The target is the tail fiber assembly protein from *Salmonella enterica*, possibly a single domain of it.

Target sequence: MSYHHGMPFDPQNTDVKETDQFGRKYATRYCTGTGQRDVFPSPIHATEAARIKAQEISVAVSQIVIVQTRLLTSPKDTELNKYLEDWRRYLLEMYDINPANAPQQVGLWPKKPTEV

Starting binder, a minibinder and the first baseline: EEKITEEEGEKLFEKFWKGLEKYRKKGKNAKLSPKTSKKLEKIYKKLLKQAGLSEEEYNISPDWTAIEQIYNLLFVVNEVLSQ

Here is the predicted structure of the unmutated complex.
Amino acid sequence: MSYHHGMPFDPQNTDVKETDQFGRKYATRYCTGTGQRDVFPSPIHATEAARIKAQEISVAVSQIVIVQTRLLTSPKDTELNKYLEDWRRYLLEMYDINPANAPQQVGLWPKKPTEV
Amino acid sequence: EEKITEEEGEKLFEKFWKGLEKYRKKGKNAKLSPKTSKKLEKIYKKLLKQAGLSEEEYNISPDWTAIEQIYNLLFVVNEVLSQ
């Protein structure tokens, strides 16, 4: 099997950008030899971790207020109450992150809630 | 026109966060005393005005628990800090 293993990454060979749960864009590389797209996630360093923490706290408190307001008209909606609890848990998890020691891989960060 | 500074807003956020921790320990259904609720409602309305948000859109429900009301306070302080 022959690959261009060790071939330098060419940032000009990217044509699709992927985004993670925090809106960070990844570079992708199209490999013409395999027809596959490679995704090159970068680690989250302390300065970016602090920015993400502040951003996600803002997102979480906004979503909590929105869902609380929706519950005023549907207070017994089980799925909506779970969604509220998920956002409250997410906020607590984000608040507890120390940016200096935050996980560098996006997949190790708290998972953003989804409704349903 | 009294506007809080960024430093004052950060201190308010931390104060309300400590209140959140206190009421989480008391129970999810605990309510604020009427006196405390009225005092916090005045602060909430002041911060809404500073953030440029409508009181009609962001009304406080009289049925909210202490935890629910504190989350609204955290939200509006954060909106002020995001200006």

Every structure and every outcome below is computed by a structure prediction model, and none has been tested at the bench.

### Glutamate 14 to methionine with serine 82 to tyrosine

Benchmarked against the baseline, the variant with glutamate 14 to methionine and serine 82 to tyrosine ranks far lower for predicted binding. In the baseline, Glu14 on the binder's first helix lightly touches the target's Tyr95, and Ser82 on the third helix grazes the target's Ser58. The model cannot place the variant confidently, so its new contacts cannot be read. One mutation removes a charge and the other adds a bulky ring; either may be at fault. The baseline stays.

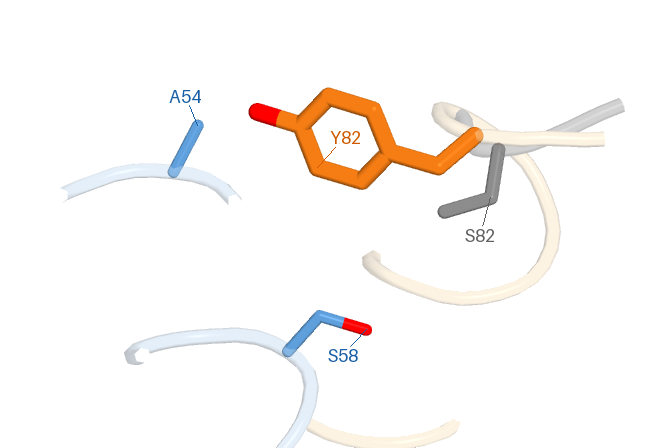
Close-up of serine 82 to tyrosine, laid onto the earlier design's pose, with the old side chain gray, the new one orange, and target residues Ala54 and Ser58 blue. Only one of the repeated predictions is pictured each time, with dashes for its possible hydrogen bonds; some don't hold up in repeat predictions, and the text doesn't count them.

### Glutamate 68 to glutamine

For this binder, glutamate 68 to glutamine is predicted to hinder binding strongly. Glu68, on the third helix, packs against the target's Gln68 and also hydrogen-bonds to it through the binder's backbone. The variant has no trustworthy placement. Since the side chain does not make that hydrogen bond, its loss is not an obvious explanation. The mutation keeps the size but removes a negative charge, which suggests that the charge matters here. The baseline is unchanged.

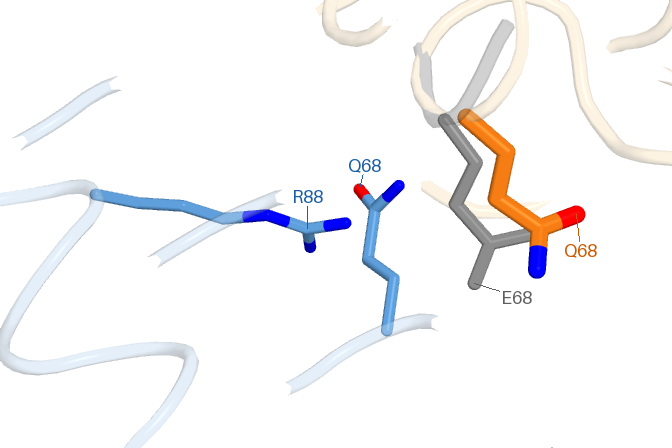
Close-up of glutamate 68 to glutamine, laid onto the earlier design's pose, with target residues Gln68 and Arg88.

### Glutamate 79 to isoleucine

The glutamate 79 to isoleucine variant shows greatly reduced predicted binding to the target. Glu79 sits on the third helix and makes only slight contact with the target's Ser62. With isoleucine, the model no longer settles on a reliable interface. A plausible reason is that a charged side chain gives way to a greasy one beside a polar serine, though so light a contact hardly accounts for so large a drop. The mutation is not kept.

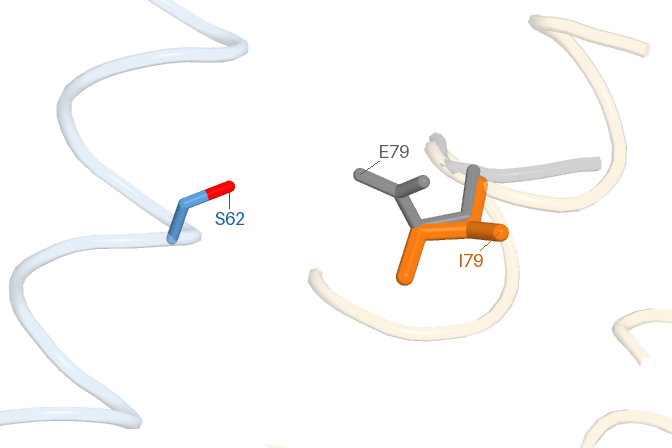
Close-up of glutamate 79 to isoleucine, with target residue Ser62.

### Isoleucine 67 to glutamate

Benchmarked against the baseline, the isoleucine 67 to glutamate variant ranks far lower for predicted binding. Ile67, on the third helix, lightly touches the target's Arg88. A negative charge near an arginine might look attractive, yet the model finds no dependable pose for this variant. Perhaps the position needs a hydrophobic side chain more than it needs a charge, but the contacts alone do not settle the question. The baseline remains as it was.

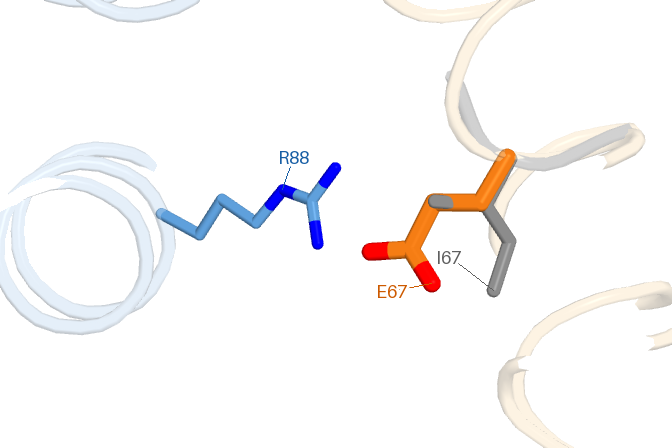
Close-up of isoleucine 67 to glutamate, laid onto the earlier design's pose, with target residue Arg88.

### Tryptophan 17 to lysine with asparagine 78 to glutamate

For this binder, combining tryptophan 17 to lysine with asparagine 78 to glutamate is predicted to hinder binding strongly. Trp17, on the first helix, packs against the target's Leu91, Leu92 and Tyr95. Asn78, on the third, hydrogen-bonds to the target's Ser58 and packs against Ser58 and Val61. No confident arrangement survives the pair. Both mutations introduce charge into contacts that were neutral, and this design cannot say which does the damage. Neither is carried forward.

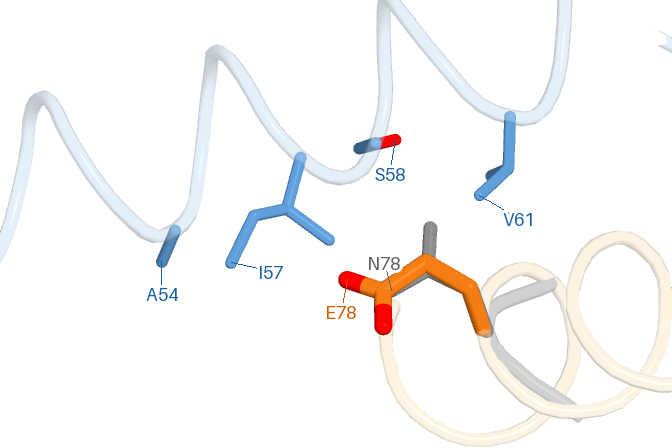
Close-up of asparagine 78 to glutamate, laid onto the earlier design's pose, with target residues Ala54, Ile57, Ser58 and Val61.

### Tyrosine 71 to phenylalanine

The tyrosine 71 to phenylalanine variant shows greatly reduced predicted binding to the target. Tyr71, on the third helix, packs against the target's Ile64, Arg88 and Leu91. Phenylalanine keeps the aromatic ring and loses only the hydroxyl, yet the predicted pose becomes unreliable. This hints that the polar hydroxyl matters, perhaps because of the charged arginine nearby, although the baseline shows no hydrogen bond from it. The baseline keeps its tyrosine.

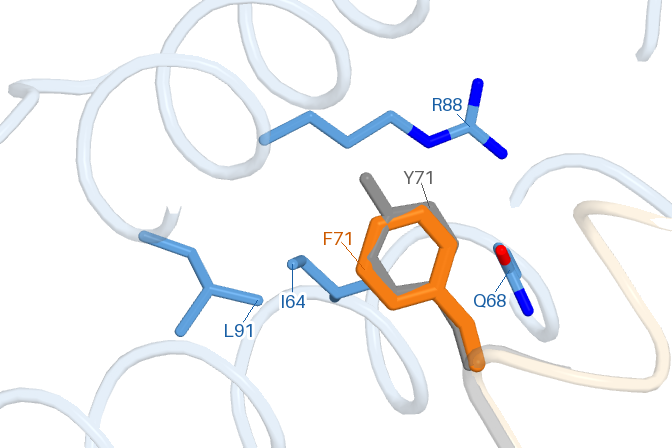
Close-up of tyrosine 71 to phenylalanine, laid onto the earlier design's pose, with target residues Ile64, Gln68, Arg88 and Leu91.

### Tyrosine 71 to glutamine

Benchmarked against the baseline, the tyrosine 71 to glutamine variant ranks far lower for predicted binding. The starting contacts are again those of Tyr71 with the target's Ile64, Arg88 and Leu91, and again the variant cannot be placed with confidence. Glutamine is polar but has no ring. Taken with the phenylalanine result, this suggests that neither polarity nor an aromatic ring is enough alone, and that tyrosine is useful for offering both. The baseline holds.

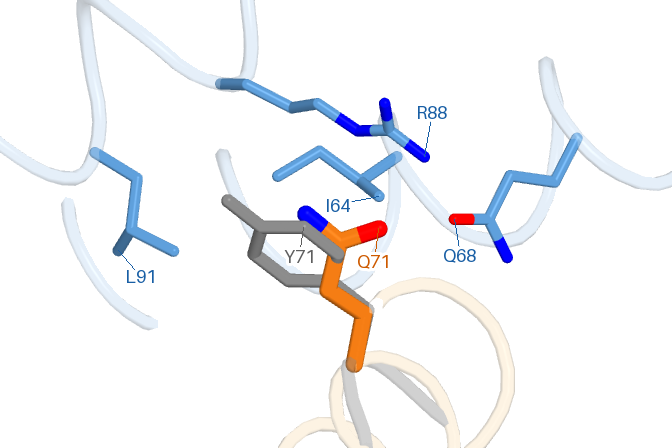
Close-up of tyrosine 71 to glutamine, laid onto the earlier design's pose, with target residues Ile64, Gln68, Arg88 and Leu91.

### Serine 82 to asparagine

For this binder, serine 82 to asparagine is predicted to help binding. Ser82, on the third helix, only grazes the target's Ser58. Asn82 forms a hydrogen bond with that same residue. The likely reason is simple: asparagine is longer than serine and still polar, so it can engage a polar partner that serine scarcely reaches. This variant becomes the new baseline.

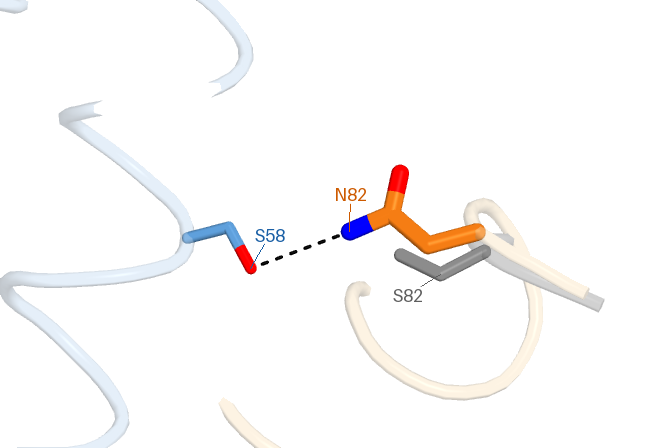
Close-up of serine 82 to asparagine, with target residue Ser58.

### Isoleucine 60 to leucine

The isoleucine 60 to leucine variant shows improved predicted binding to the target. Residue 60 lies in a loop and has no lasting contact with the target before or after the mutation. The differences appear nearby: the binder's Ser61 now packs against the target's Leu72, and its Trp64 against the target's Gln68. The two side chains are equally greasy and differ only in shape, so the mutation may act indirectly, by shifting the loop. It joins the baseline.

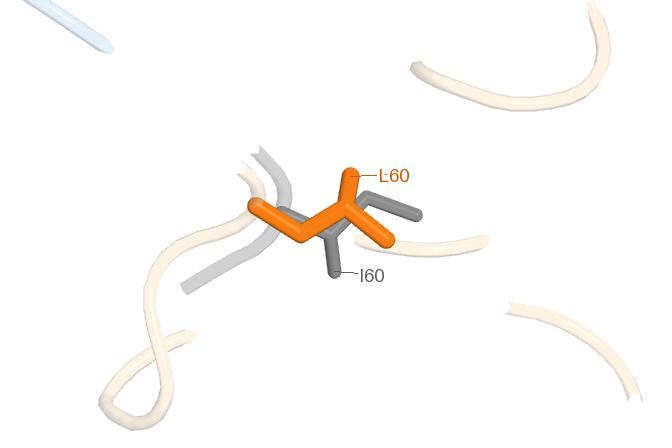
Close-up of isoleucine 60 to leucine, where no target residue is close enough to be drawn.

### Isoleucine 67 to glutamine with phenylalanine 75 to isoleucine

Benchmarked against the baseline, the variant with isoleucine 67 to glutamine and phenylalanine 75 to isoleucine ranks far lower for predicted binding. Ile67 brushes the target's Arg88, while Phe75, also on the third helix, packs against the target's Val61, Ser62 and Val65. The model offers no firm pose for the double variant. One mutation trades a greasy side chain for a polar one, and the other gives up an aromatic ring; their effects cannot be separated. Both are dropped.

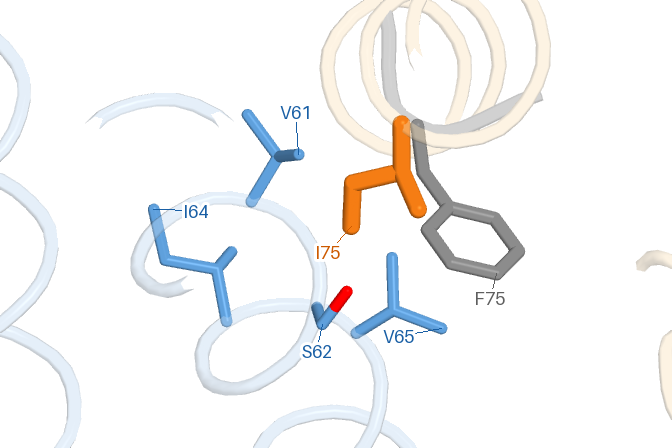
Close-up of phenylalanine 75 to isoleucine, laid onto the earlier design's pose, with target residues Val61, Ser62, Ile64 and Val65.

### Phenylalanine 13 to leucine with isoleucine 67 to alanine

For this binder, pairing phenylalanine 13 to leucine with isoleucine 67 to alanine is predicted to hinder binding strongly. Phe13, on the first helix, packs against the target's Tyr95, and Ile67 touches Arg88 lightly. The variant's interface is too uncertain to interpret. Both mutations shrink a hydrophobic side chain, and the first also removes a ring that faces an aromatic residue. Either loss could contribute. The baseline does not change.

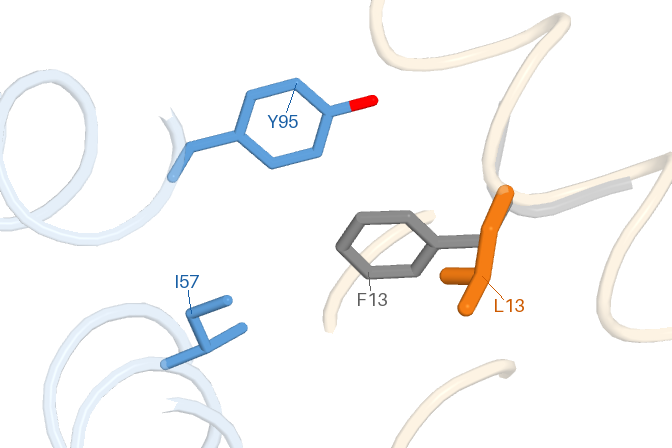
Close-up of phenylalanine 13 to leucine, laid onto the earlier design's pose, with target residues Ile57 and Tyr95.

### Phenylalanine 75 to tryptophan

The phenylalanine 75 to tryptophan variant shows greatly reduced predicted binding to the target. In the baseline, Phe75 packs against the target's Val61, Ser62 and Val65. Tryptophan is also aromatic and hydrophobic, but larger, and the model loses confidence in the pose. Size is the likeliest problem: there may be no room for the second ring. Phenylalanine stays in the baseline.

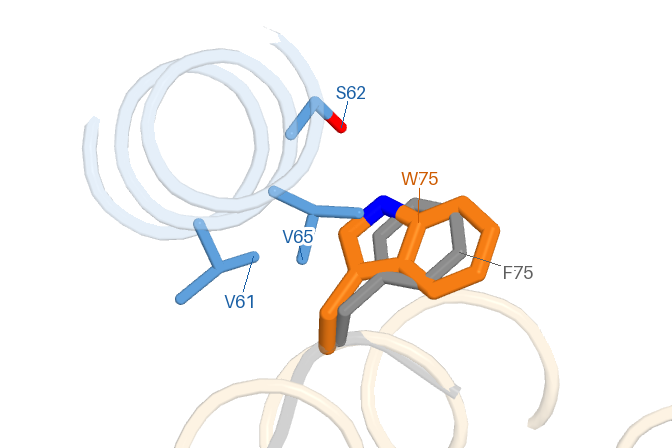
Close-up of phenylalanine 75 to tryptophan, laid onto the earlier design's pose, with target residues Val61, Ser62 and Val65.

### Tryptophan 17 to lysine

Benchmarked against the baseline, the tryptophan 17 to lysine variant ranks about equally for predicted binding. Trp17 packs against the target's Leu91, Leu92 and Tyr95; Lys17 keeps Leu92 and Tyr95 but gives up Leu91. Elsewhere, the binder's Asn72 no longer packs against the target's Val65. Lysine's long carbon chain may replace enough of the tryptophan's packing. In the earlier pair, suspicion therefore shifts toward asparagine 78 to glutamate, though that pair was built on a different baseline. With no gain, tryptophan is retained.

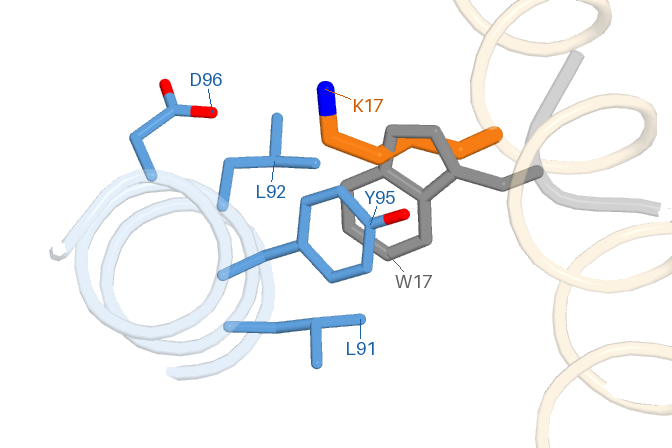
Close-up of tryptophan 17 to lysine, with target residues Leu91, Leu92, Tyr95 and Asp96.

### Tyrosine 71 to phenylalanine with asparagine 78 to glutamine

For this binder, tyrosine 71 to phenylalanine together with asparagine 78 to glutamine is predicted to hinder binding strongly. Tyr71 packs against the target's Ile64, Arg88 and Leu91; Asn78 hydrogen-bonds to Ser58 and packs against Ser58 and Val61. The double variant has no credible pose. Loss of the tyrosine hydroxyl was already costly alone on an earlier baseline, so it may suffice here. What the longer glutamine adds remains unknown. The baseline stands.

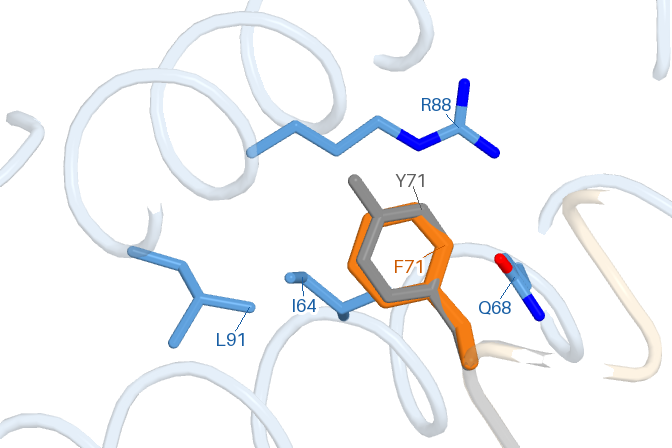
Close-up of tyrosine 71 to phenylalanine, laid onto the earlier design's pose, with target residues Ile64, Gln68, Arg88 and Leu91.

### Serine 61 to aspartate with phenylalanine 75 to leucine

The variant with serine 61 to aspartate and phenylalanine 75 to leucine shows greatly reduced predicted binding to the target. Ser61, in the loop, packs against the target's Leu72, and Phe75 against Val61, Ser62 and Val65. Neither new side chain can be placed reliably. Aspartate sets a charge against a greasy leucine, while leucine 75 lacks the aromatic ring; both are plausible causes, and they are not separated. Neither mutation is adopted.

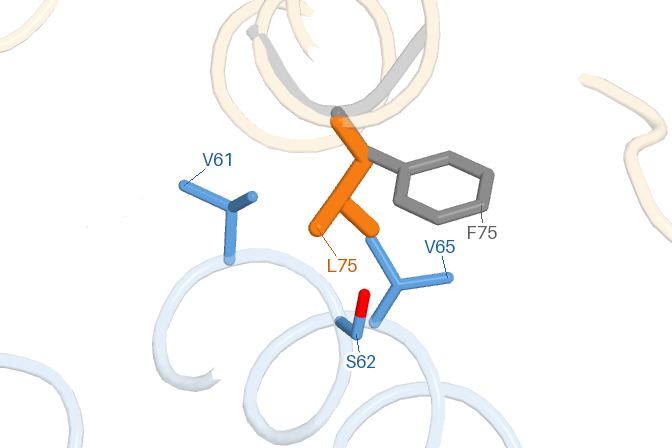
Close-up of phenylalanine 75 to leucine, laid onto the earlier design's pose, with target residues Val61, Ser62 and Val65.

### Glutamate 14 to phenylalanine

Benchmarked against the baseline, the glutamate 14 to phenylalanine variant ranks far lower for predicted binding. Glu14 makes only slight contact with the target's Tyr95. An added ring might be expected to favor an aromatic neighbor, but the model reaches no confident pose. As with methionine earlier, a negative charge is exchanged for a hydrophobic group, which may be what the position resists. The light contact does not explain the size of the drop. Glu14 is kept.

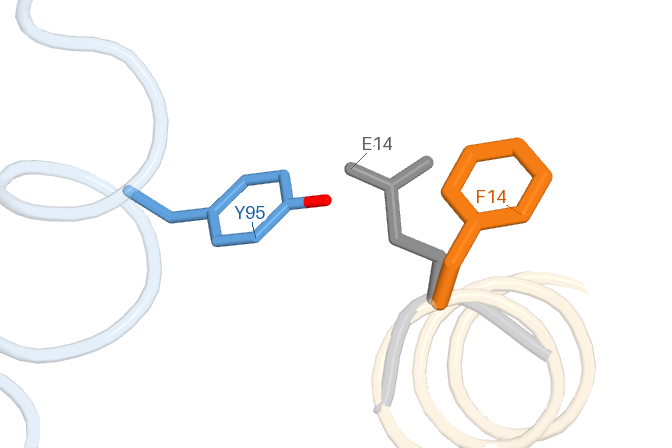
Close-up of glutamate 14 to phenylalanine, laid onto the earlier design's pose, with target residue Tyr95.

### Asparagine 29 to aspartate with glutamine 69 to isoleucine

For this binder, asparagine 29 to aspartate together with glutamine 69 to isoleucine is predicted to help binding. Residue 29 lies in a loop and residue 69 on the third helix, and neither has a steady contact with the target before or after. The contacts therefore do not explain the gain, and it cannot be assigned to one mutation. Both enter the new baseline.

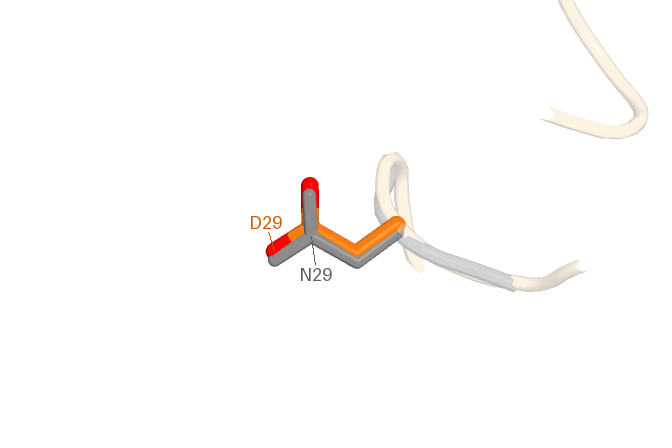
Close-up of asparagine 29 to aspartate, where no target residue is close enough to be drawn.

### Arginine 24 to glutamine with glutamate 68 to alanine

The variant with arginine 24 to glutamine and glutamate 68 to alanine shows greatly reduced predicted binding to the target. Arg24, on the first helix, lightly touches the target's Leu92. Glu68 packs against the target's Gln68 and hydrogen-bonds to it through the binder's backbone. The variant's pose is not dependable. Each mutation removes a charge, and for Glu68 this echoes the earlier glutamine result, but the shares cannot be divided. The baseline is left intact.

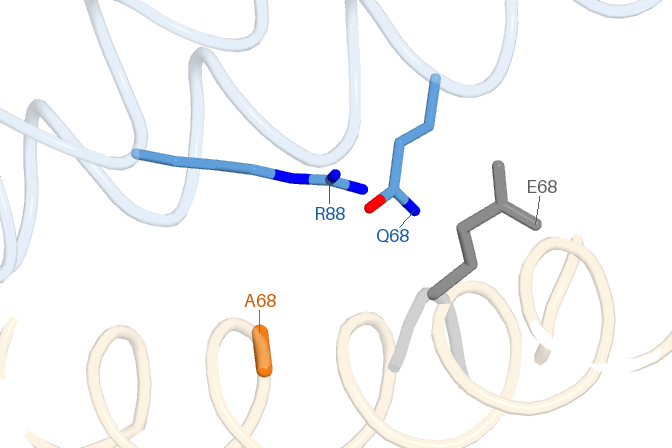
Close-up of glutamate 68 to alanine, laid onto the earlier design's pose, with target residues Gln68 and Arg88.

### The best design

The overall best is the baseline carrying asparagine 29 to aspartate, isoleucine 60 to leucine, glutamine 69 to isoleucine and serine 82 to asparagine. It is predicted to bind far better than the starting design, with a confidently modelled interface.

Final sequence: EEKITEEEGEKLFEKFWKGLEKYRKKGKDAKLSPKTSKKLEKIYKKLLKQAGLSEEEYNLSPDWTAIEIIYNLLFVVNEVLNQ

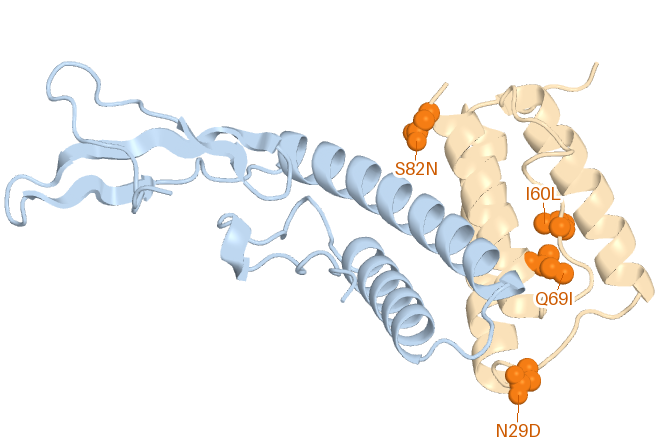
The whole final complex, with the target pale blue, the binder pale orange, and the side chains that differ from the start shown as orange spheres.

### What this target wants from a binder

The predictions favor a third helix that lies against the target with a mixture of aromatic and polar side chains. Position 71 favors tyrosine, with both ring and hydroxyl. Position 75 favors phenylalanine: tryptophan fails alone, while isoleucine and leucine fail only in company, so the case against them is weaker. Near the target's Ser58, asparagine suits position 82 and probably position 78, whose replacements were never tested alone.

Glutamate is favored at 14, 68 and 79, even where contact is slight, and a hydrophobic isoleucine at 67. On the first helix, Phe13 packs against Ile57 and Tyr95 and seems worth keeping, though its replacement was tested only in a pair. Position 17 tolerates either tryptophan or lysine. In the loop, Ser61 and Trp64 cover Leu72, and Trp64 also meets Gln68; a charge at 61 is doubtful, and Trp64 is untested.

The predictions advise against resizing Phe75, stripping Tyr71 of its hydroxyl, or replacing those glutamates with neutral side chains. They also show that residues without target contact, such as 60, can still matter.